# Nanobody mutations against a Gordonia phosphatase protein

The target is a phosphotyrosine protein phosphatase I domain-containing protein from Gordonia.

Target sequence: MSEPLRILFVCTGNICRSPMAERICAGIAAATGVSVEVASAGVGALNGQQMHPYAVDVLREHRYDPDGFESRYLRPSMVSDADLVLCLAREHRAKVQQAVPVRWKRAFTLVEFAELSSVGSLDDILGARGRVDTNAEWLDIADPIGHPREDFERVYAEVEPQVQRLVEWVAVATTD

Starting nanobody, numbered sequentially along the chain: EVQLVESGGGLVQAGGSLRLSCVASGITLDDNLNAWYRQPPGNERDWVATIDGDLTWSADSVKGRFTVSRDNAKNTLYLQMNSLEPEDTATYYCWDLEAGIWGQGTLVTVSS

A model of the two together, with the target as the first chain:
Amino acid sequence: MSEPLRILFVCTGNICRSPMAERICAGIAAATGVSVEVASAGVGALNGQQMHPYAVDVLREHRYDPDGFESRYLRPSMVSDADLVLCLAREHRAKVQQAVPVRWKRAFTLVEFAELSSVGSLDDILGARGRVDTNAEWLDIADPIGHPREDFERVYAEVEPQVQRLVEWVAVATTD
Amino acid sequence: EVQLVESGGGLVQAGGSLRLSCVASGITLDDNLNAWYRQPPGNERDWVATIDGDLTWSADSVKGRFTVSRDNAKNTLYLQMNSLEPEDTATYYCWDLEAGIWGQGTLVTVSS
């Protein structure tokens, strides 16, 4: 009955980190019957690139669907249309907040949001936001571009548990 | 100052070959992600090919015909274009992810 929650994942190039988060999120949500709309974009992306081949390989190996992906440059309207913007690093969060300042509260790092997700509703999370040092380096999922395939596995290993926590939160937040 | 300068474009008959160059200054291309895009007349820029380290991948429309490569000693990105078709007519641009910049473009015209 209610509209699905709309989540936008953001990184720099939109060919590695945020596409993984998007496809992992879509996959977990489908497997668990959770209604969510997911998309991704990049603060320095170009439109129309295929996902990085190592990201494709990693997603397939973990039985997620990498097919049909095209990179997108982040537009302010994408931020405005999202209920949550989940950034793979602090620098992306800062860029999103600078691009659409009136929506600054909707932008978190993925790691930050996942840490706060057990608190309760989105309003509860906003009130508890100060419990996390929002400038902490551990909030960043480092860019694997220019690095061996093993770094793409690291990104997967860092992203997947956080997205699992996110989808669990969505299930609770949207069942009312 | 950071610049990318494309060259090597021109008029070529269908079935022919061209090699485009993109010389970087003010940045190092080594261990960075670079891409080629093209803008057909009156259209948006379309992705052509990307290189990250030794790994390359390309759009389906050019796969098998175009090859992206990089010479780190010359700080130069290349696009080898074979079996050219009139649909390949466009201004070709190189791009660097870290600097987030484009070159000024080089025009390729493929006649039938």
């Amino acid at each position: 009955m209610s509209e699905p929650l709309r989540i936008l994942f953001v990184c720099t190039g939109n060919i590695c980190r945020s596409p993984m988060a998007e496809r992992i999120c879509a996959g977990i949500a489908a497997a668990t019957g959770v209604s969510v709309e997911v998309a991704s974009a990049g603060v320095g992306a170009l439109n129309g690139q295929q996902m990085h081949p190592y990201a494709v390989d990693v997603l397939r190996e973990h039985r997620y669907d990498p097919d049909g992906f095209e990179s997108r440059y982040l537009r302010p309207s994408m931020v405005s249309d999202a209920d949550l913007v989940l950034c793979l690093a602090r620098e992306h969060r800062a860029k999103v907040q600078q691009a659409v300042p009136v929506r600054w509260k909707r932008a978190f790092t993925l790691v930050e949001f996942a840490e706060l997700s057990s608190v309760g509703s989105l309003d509860d999370i906003l009130g508890a936001r100060g419990r996390v040092d929002t400038n902490a380096e551990w909030l960043d999922i480092a860019d694997p571009i220019g690095h061996p395939r093993e770094d793409f596995e690291r990104v997967y290993a860092e992203v997947e548990p956080q997205v699992q926590r996110l989808v669990e939160w969505v299930a609770v937040a949207t069942t009312d | 100052e950071v610049q990318l300068v494309e060259s090597g474009g021109g008029l070529v008959q269908a079935g022919g070959s061209l090699r485009l160059s993109c010389v970087a200054s003010g940045i190092t291309l080594d261990d960075n992600l670079n891409a080629w895009y093209r803008q057909p007349p009156g259209n948006e820029r379309d992705w052509v090919a990307t290189i990250d380290g030794d790994l390359t991948w390309s759009a389906d429309s050019v796969k098998g015909r175009f090859t992206v490569s990089r010479d780190n000693a010359k700080n130069t990105l290349y696009l080898q274009m074979n079996s050219l078709e009139p649909e390949d007519t466009a201004t070709y641009y190189c791009w660097d992810l870290e600097a987030g910049i484009w070159g000024q473009g080089t025009l390729v015209t493929v006649s039938s």

Every structure and binding outcome here is a computational prediction, not a measurement.

## CDR2 and the target's Gln49 to Tyr54

Problem: In the starting design, our first baseline, binder Asp52 rests against target His52 and hydrogen-bonds to it and to the target's Gly146 backbone. What does mutating aspartate 52 to leucine do?

Solution: The mutation is predicted to diminish binding sharply, so the baseline stays. No reliable pose emerges, probably because leucine cannot make those hydrogen bonds.

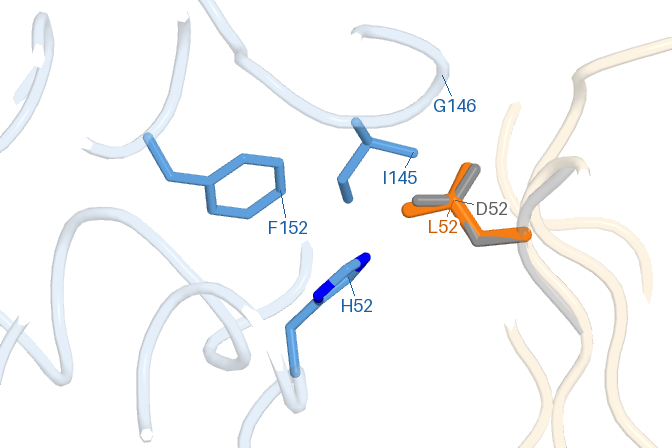
Aspartate 52 to leucine, overlaid on the baseline pose near target His52 and Gly146, with the old side chain gray, the new one orange and target residues blue. Throughout, dashed lines are the polar contacts of just the one model drawn; the text counts only contacts that most of the models share.

Problem: Binder Leu55 sits against target Pro53 and Tyr54. How does leucine 55 to phenylalanine fare?

Solution: This variant ranks far lower. The ring touches Tyr54 but not Pro53, and binder Tyr37 loses contact with target Gln49. A flat, bulky side chain may fit this helical surface less well.

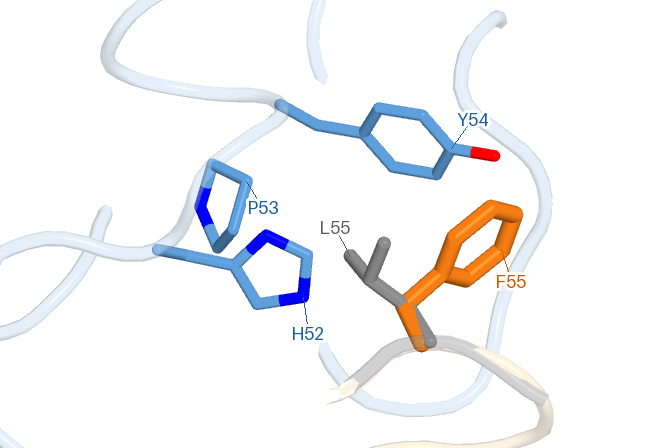
Leucine 55 to phenylalanine beside target His52, Pro53 and Tyr54.

Problem: Binder Thr50 hydrogen-bonds to target Gln49. What follows from threonine 50 to valine?

Solution: Predicted binding drops steeply. Valine only grazes Gln49. Binder Tyr37 trades its hydrogen bond to the target's Asn47 backbone for one to Gln49, while binder Trp47 gains a bond to the Gly48 backbone and binder Trp57 loses its bond to the Gln50 backbone. Since valine and threonine are similar in shape, the missing hydroxyl is the likely cause.

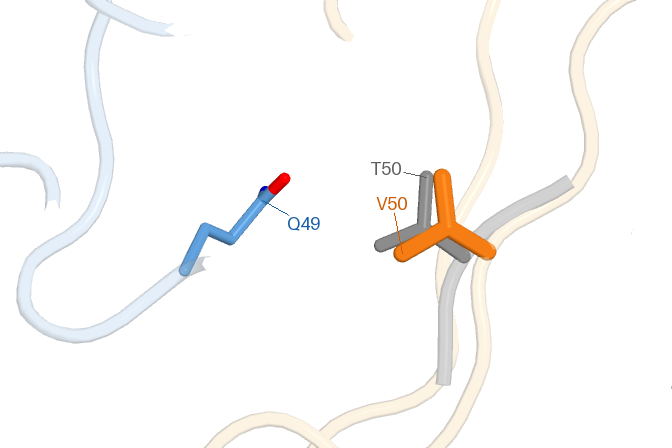
Threonine 50 to valine beside target Gln49.

Problem: Next to Leu55 and its contacts with target Pro53 and Tyr54, binder Trp57 lies against target His52 and Pro53 and hydrogen-bonds to the Gln50 backbone. What if we combine leucine 55 to histidine with tryptophan 57 to valine?

Solution: The pair ranks much lower and has no dependable pose. Either mutation could disturb the packing around Pro53, and their effects cannot be separated.

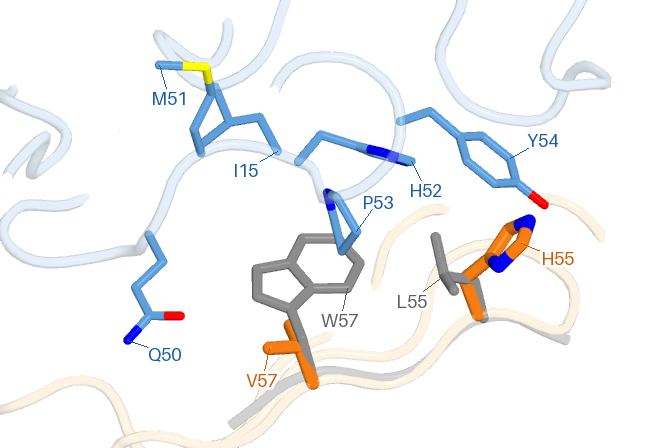
Leucine 55 to histidine and tryptophan 57 to valine, overlaid on the baseline pose near target Gln50 to Tyr54.

Problem: Binder Trp57 uses its ring system to meet target His52, Pro53 and the Gln50 backbone. What about tryptophan 57 to histidine alone?

Solution: It is predicted to diminish binding greatly, and the pose becomes uncertain. Histidine can donate a hydrogen bond, but may be too small to do so while covering the same surface.

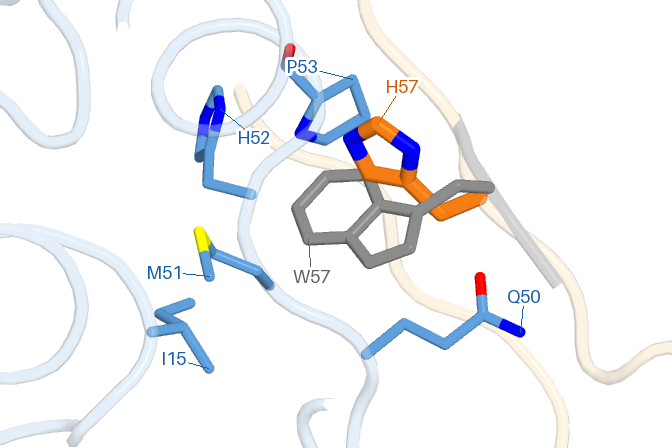
Tryptophan 57 to histidine, overlaid on the baseline pose near target Gln50, His52 and Pro53.

Problem: At that same spot against target Gln50, His52 and Pro53, how does tryptophan 57 to serine compare?

Solution: Serine also ranks far below the baseline, with no trustworthy pose. Its short side chain presumably leaves most of the tryptophan's space empty.

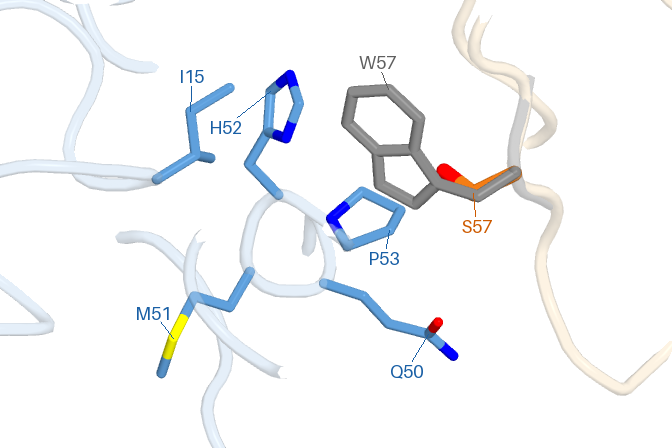
Tryptophan 57 to serine, overlaid on the baseline pose near target Gln50, His52 and Pro53.

## Across the CDRs

Problem: Binder Asn32, in CDR1, has no consistent contact with the target. What does asparagine 32 to arginine do?

Solution: It is predicted to boost binding and becomes the baseline. Arginine makes no consistent contact either, but binder Leu33 now meets target Ile15, and binder Leu97 meets target Gly13. The benefit may be indirect, through how the loops settle.

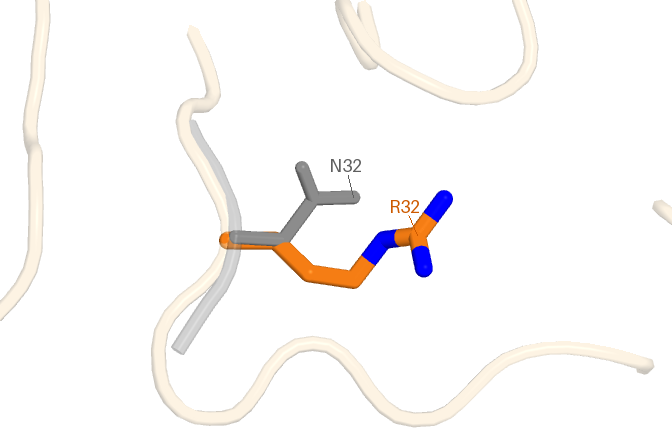
Asparagine 32 to arginine, with no target residue near enough to show.

Problem: Binder Asp52 still hydrogen-bonds to target His52 and the Gly146 backbone. What happens with aspartate 52 to serine?

Solution: The variant ranks much lower. The nanobody adopts a different pose, with Ser52 touching and hydrogen-bonding to target Glu168. Serine, shorter and uncharged, apparently cannot hold the original arrangement.

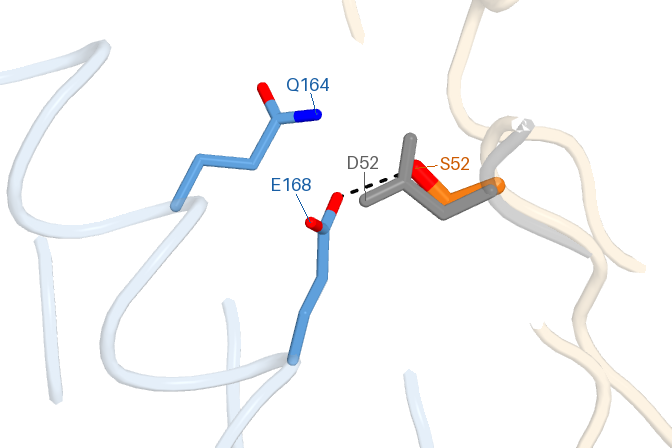
Aspartate 52 to serine near target Gln164 and Glu168, with the baseline binder overlaid on the new pose.

Problem: In CDR3, binder Leu97 rests on target Gly13. How does leucine 97 to lysine fare?

Solution: Lysine is predicted to diminish binding. It forms a salt bridge with target Asp143, but the Gly13 contact disappears, as does binder Leu33's contact with target Ile15. The charge pairing seems not to repay the lost packing.

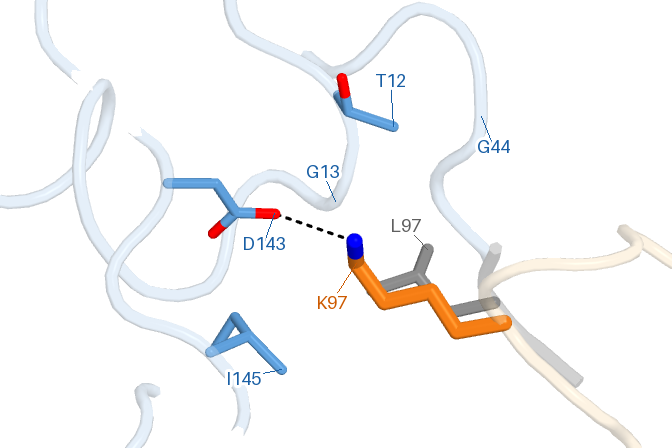
Leucine 97 to lysine near target Gly13, Asp143 and Ile145.

Problem: Binder Leu55 contacts target Pro53 and Tyr54, and binder Trp95 contacts target Leu46. What comes of leucine 55 to aspartate together with tryptophan 95 to methionine?

Solution: This combination ranks far lower, and no pose can be trusted. A charge against a largely nonpolar patch could be responsible, as could reduced cover for Leu46.

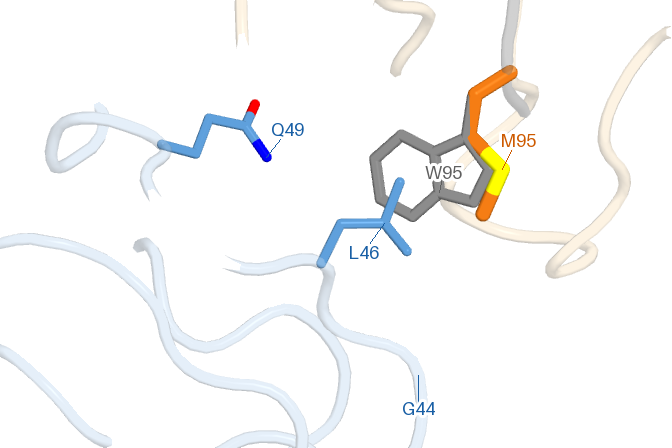
Tryptophan 95 to methionine, overlaid on the baseline pose near target Gly44, Leu46 and Gln49.

Problem: Binder Ser58, in CDR2, only brushes target Gln50. What is the effect of serine 58 to leucine?

Solution: Predicted binding falls heavily, and the pose is no longer well defined. So slight an original contact does not explain the loss.

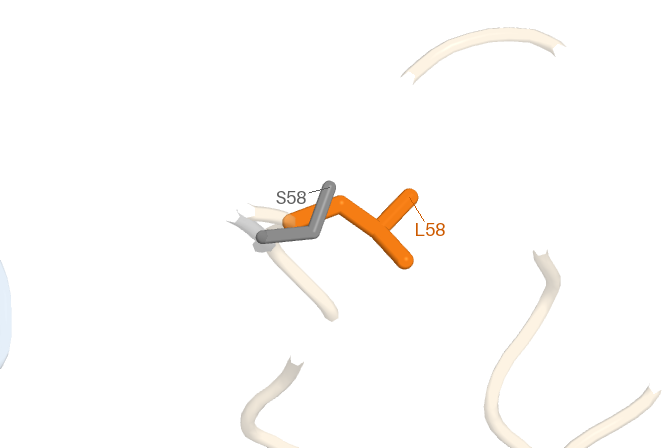
Serine 58 to leucine, with no target residue near enough to show.

Problem: Binder Trp57 still covers target His52 and Pro53 and bonds to the Gln50 backbone. What does tryptophan 57 to tyrosine do?

Solution: It ranks well below the baseline, a large drop, without a reliable pose. Aromatic character alone seems insufficient. The site probably depends on tryptophan's shape and the placement of its ring NH.

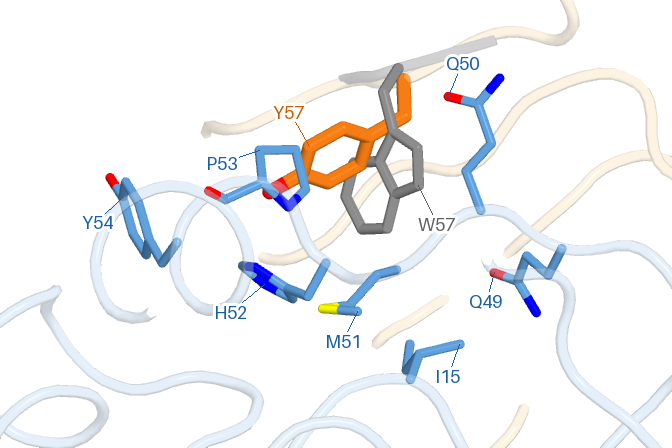
Tryptophan 57 to tyrosine, overlaid on the baseline pose near target Gln50, His52 and Pro53.

## CDR1 and the target's Ile15, Ile145 and Gly146

Problem: Binder Leu33 touches target Ile15 and Ile145. What follows from leucine 33 to phenylalanine?

Solution: The mutation is predicted to diminish binding severely. The ring meets the same isoleucines, but binder Asp52 stops packing against target His52, binder Trp57 loses its bond to the target's Gln50 backbone, and binder Leu97 leaves target Gly13. The extra bulk may push neighbors out of place.

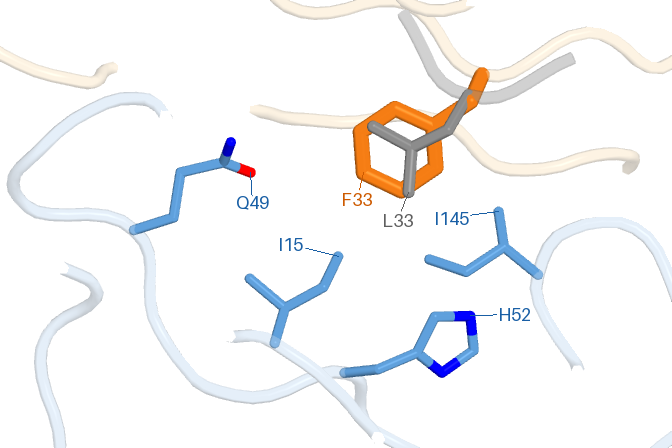
Leucine 33 to phenylalanine near target Ile15, His52 and Ile145.

Problem: Against the same target residues, Ile15 and Ile145, how does leucine 33 to methionine compare?

Solution: Methionine ranks lower than the baseline. It keeps the isoleucine contacts, while binder Leu97 again loses target Gly13. A flexible chain may disturb less than a ring does, yet fit less well than leucine.

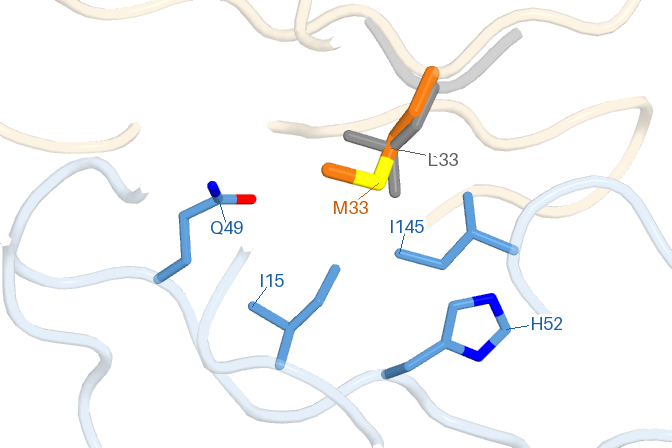
Leucine 33 to methionine near target Ile15, His52 and Ile145.

Problem: Binder Asp31 grazes target Gly146, whose backbone hydrogen-bonds to binder Asp52, itself bonded to and resting against target His52. What if aspartate 31 to isoleucine accompanies aspartate 52 to asparagine?

Solution: Together they rank far lower. Ile31 settles against Gly146, while Asn52 keeps only its hydrogen bond to His52. The earlier variants at position 52 make asparagine a suspect, but neither mutation is tested alone.

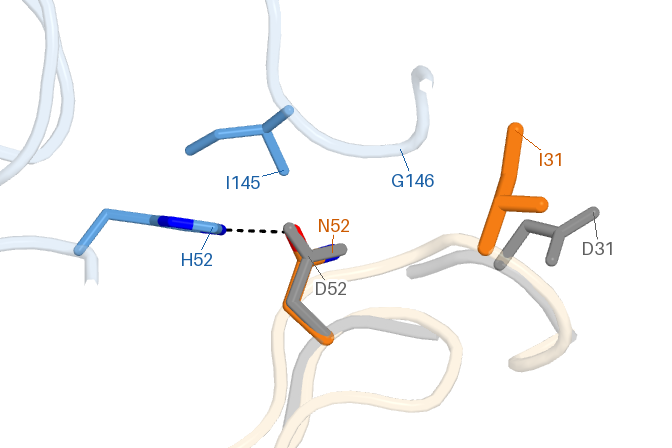
Aspartate 31 to isoleucine and aspartate 52 to asparagine near target His52, Ile145 and Gly146.

## CDR3 and the other loops

Problem: Binder Gly100 has no lasting target contact, and binder Asp31 only skims target Gly146. What do aspartate 31 to glycine and glycine 100 to glutamine do together?

Solution: They are predicted to boost binding, and both enter the baseline. Gln100 lies against target Gly44 and hydrogen-bonds to its backbone, while Gly31 still only skims Gly146. Binder Leu33 loses target Ile15, and binder Leu97 loosens from target Gly13. The new hydrogen bond plausibly helps, though the credit belongs to the pair.

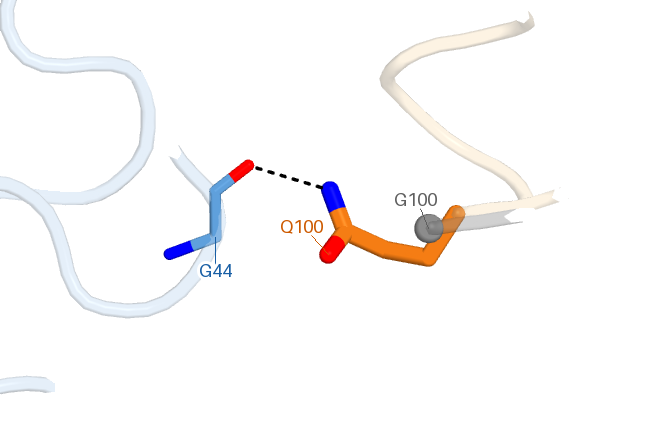
Glycine 100 to glutamine beside target Gly44.

Problem: In this baseline, binder Trp57 retains its contacts with target Gln50, His52 and Pro53. How does tryptophan 57 to histidine fare here?

Solution: Once again it ranks far lower. The pose shifts, and His57 keeps only Pro53. Binder Tyr37 loses target Gln49, and binder Trp47 loses target Gly48, suggesting that tryptophan helps position the framework too.

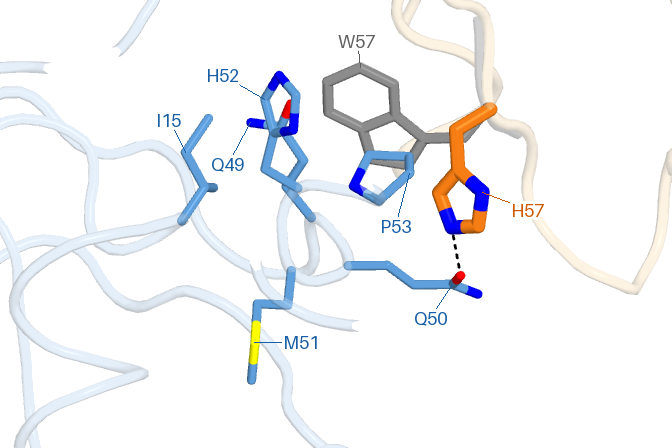
Tryptophan 57 to histidine near target Gln50, His52 and Pro53.

Problem: Binder Leu97 now makes only glancing contact with target Gly13, Gly44 and Ile145. What does leucine 97 to tyrosine do?

Solution: The variant ranks higher and becomes the baseline. Tyr97 packs against target Thr12, Gly13, Asp143 and Ile145 and hydrogen-bonds to Asp143. Lysine also reached Asp143, so tyrosine's advantage probably lies in combining that polar contact with broad packing.

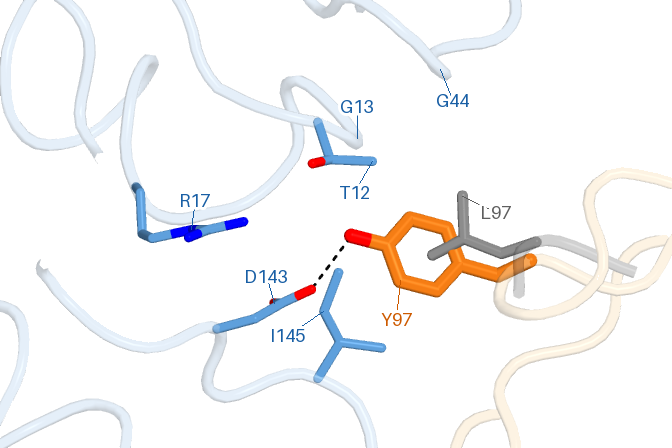
Leucine 97 to tyrosine near target Thr12, Gly13, Asp143 and Ile145.

## What this target wants

The best design carries aspartate 31 to glycine, asparagine 32 to arginine, leucine 97 to tyrosine and glycine 100 to glutamine. It ranks far higher than the start, and its interface is predicted with confidence.

Final sequence: EVQLVESGGGLVQAGGSLRLSCVASGITLDGRLNAWYRQPPGNERDWVATIDGDLTWSADSVKGRFTVSRDNAKNTLYLQMNSLEPEDTATYYCWDYEAQIWGQGTLVTVSS

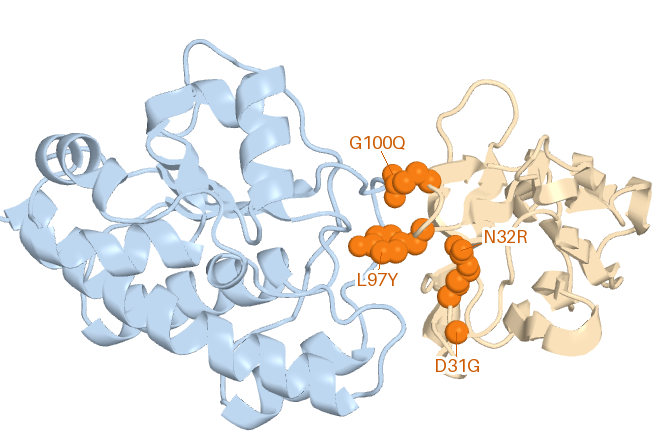
The final complex, with the target pale blue, the binder pale orange and the mutated side chains as orange spheres.

The predictions favor keeping the binder's CDR2 intact. That means Thr50's hydroxyl for target Gln49, Asp52's carboxylate for target His52 and the Gly146 backbone, and Leu55's aliphatic chain for target Pro53 and Tyr54. It also means Trp57's large ring system for target His52, Pro53 and the Gln50 backbone.

Binder Tyr37, Trp95 and Trp102 supply aromatic cover for target Leu46, and binder Trp47 meets target Gln49 and Gln50, though none is tested alone. Leucine is the preferred side chain at binder position 33, against target Ile145.

The predicted gains come from CDR1 and CDR3. They favor a ring with a hydrogen-bond donor at binder position 97, facing target Gly13 and Asp143. They also favor Arg32, which appears to act indirectly, and Gly31 paired with Gln100, whose amide can engage the target's Gly44 backbone.

The predictions argue against replacing binder Asp52 or Trp57, removing the hydroxyl at 50, putting phenylalanine at 33 or 55, placing leucine at 58, and trading packing for a salt bridge at 97.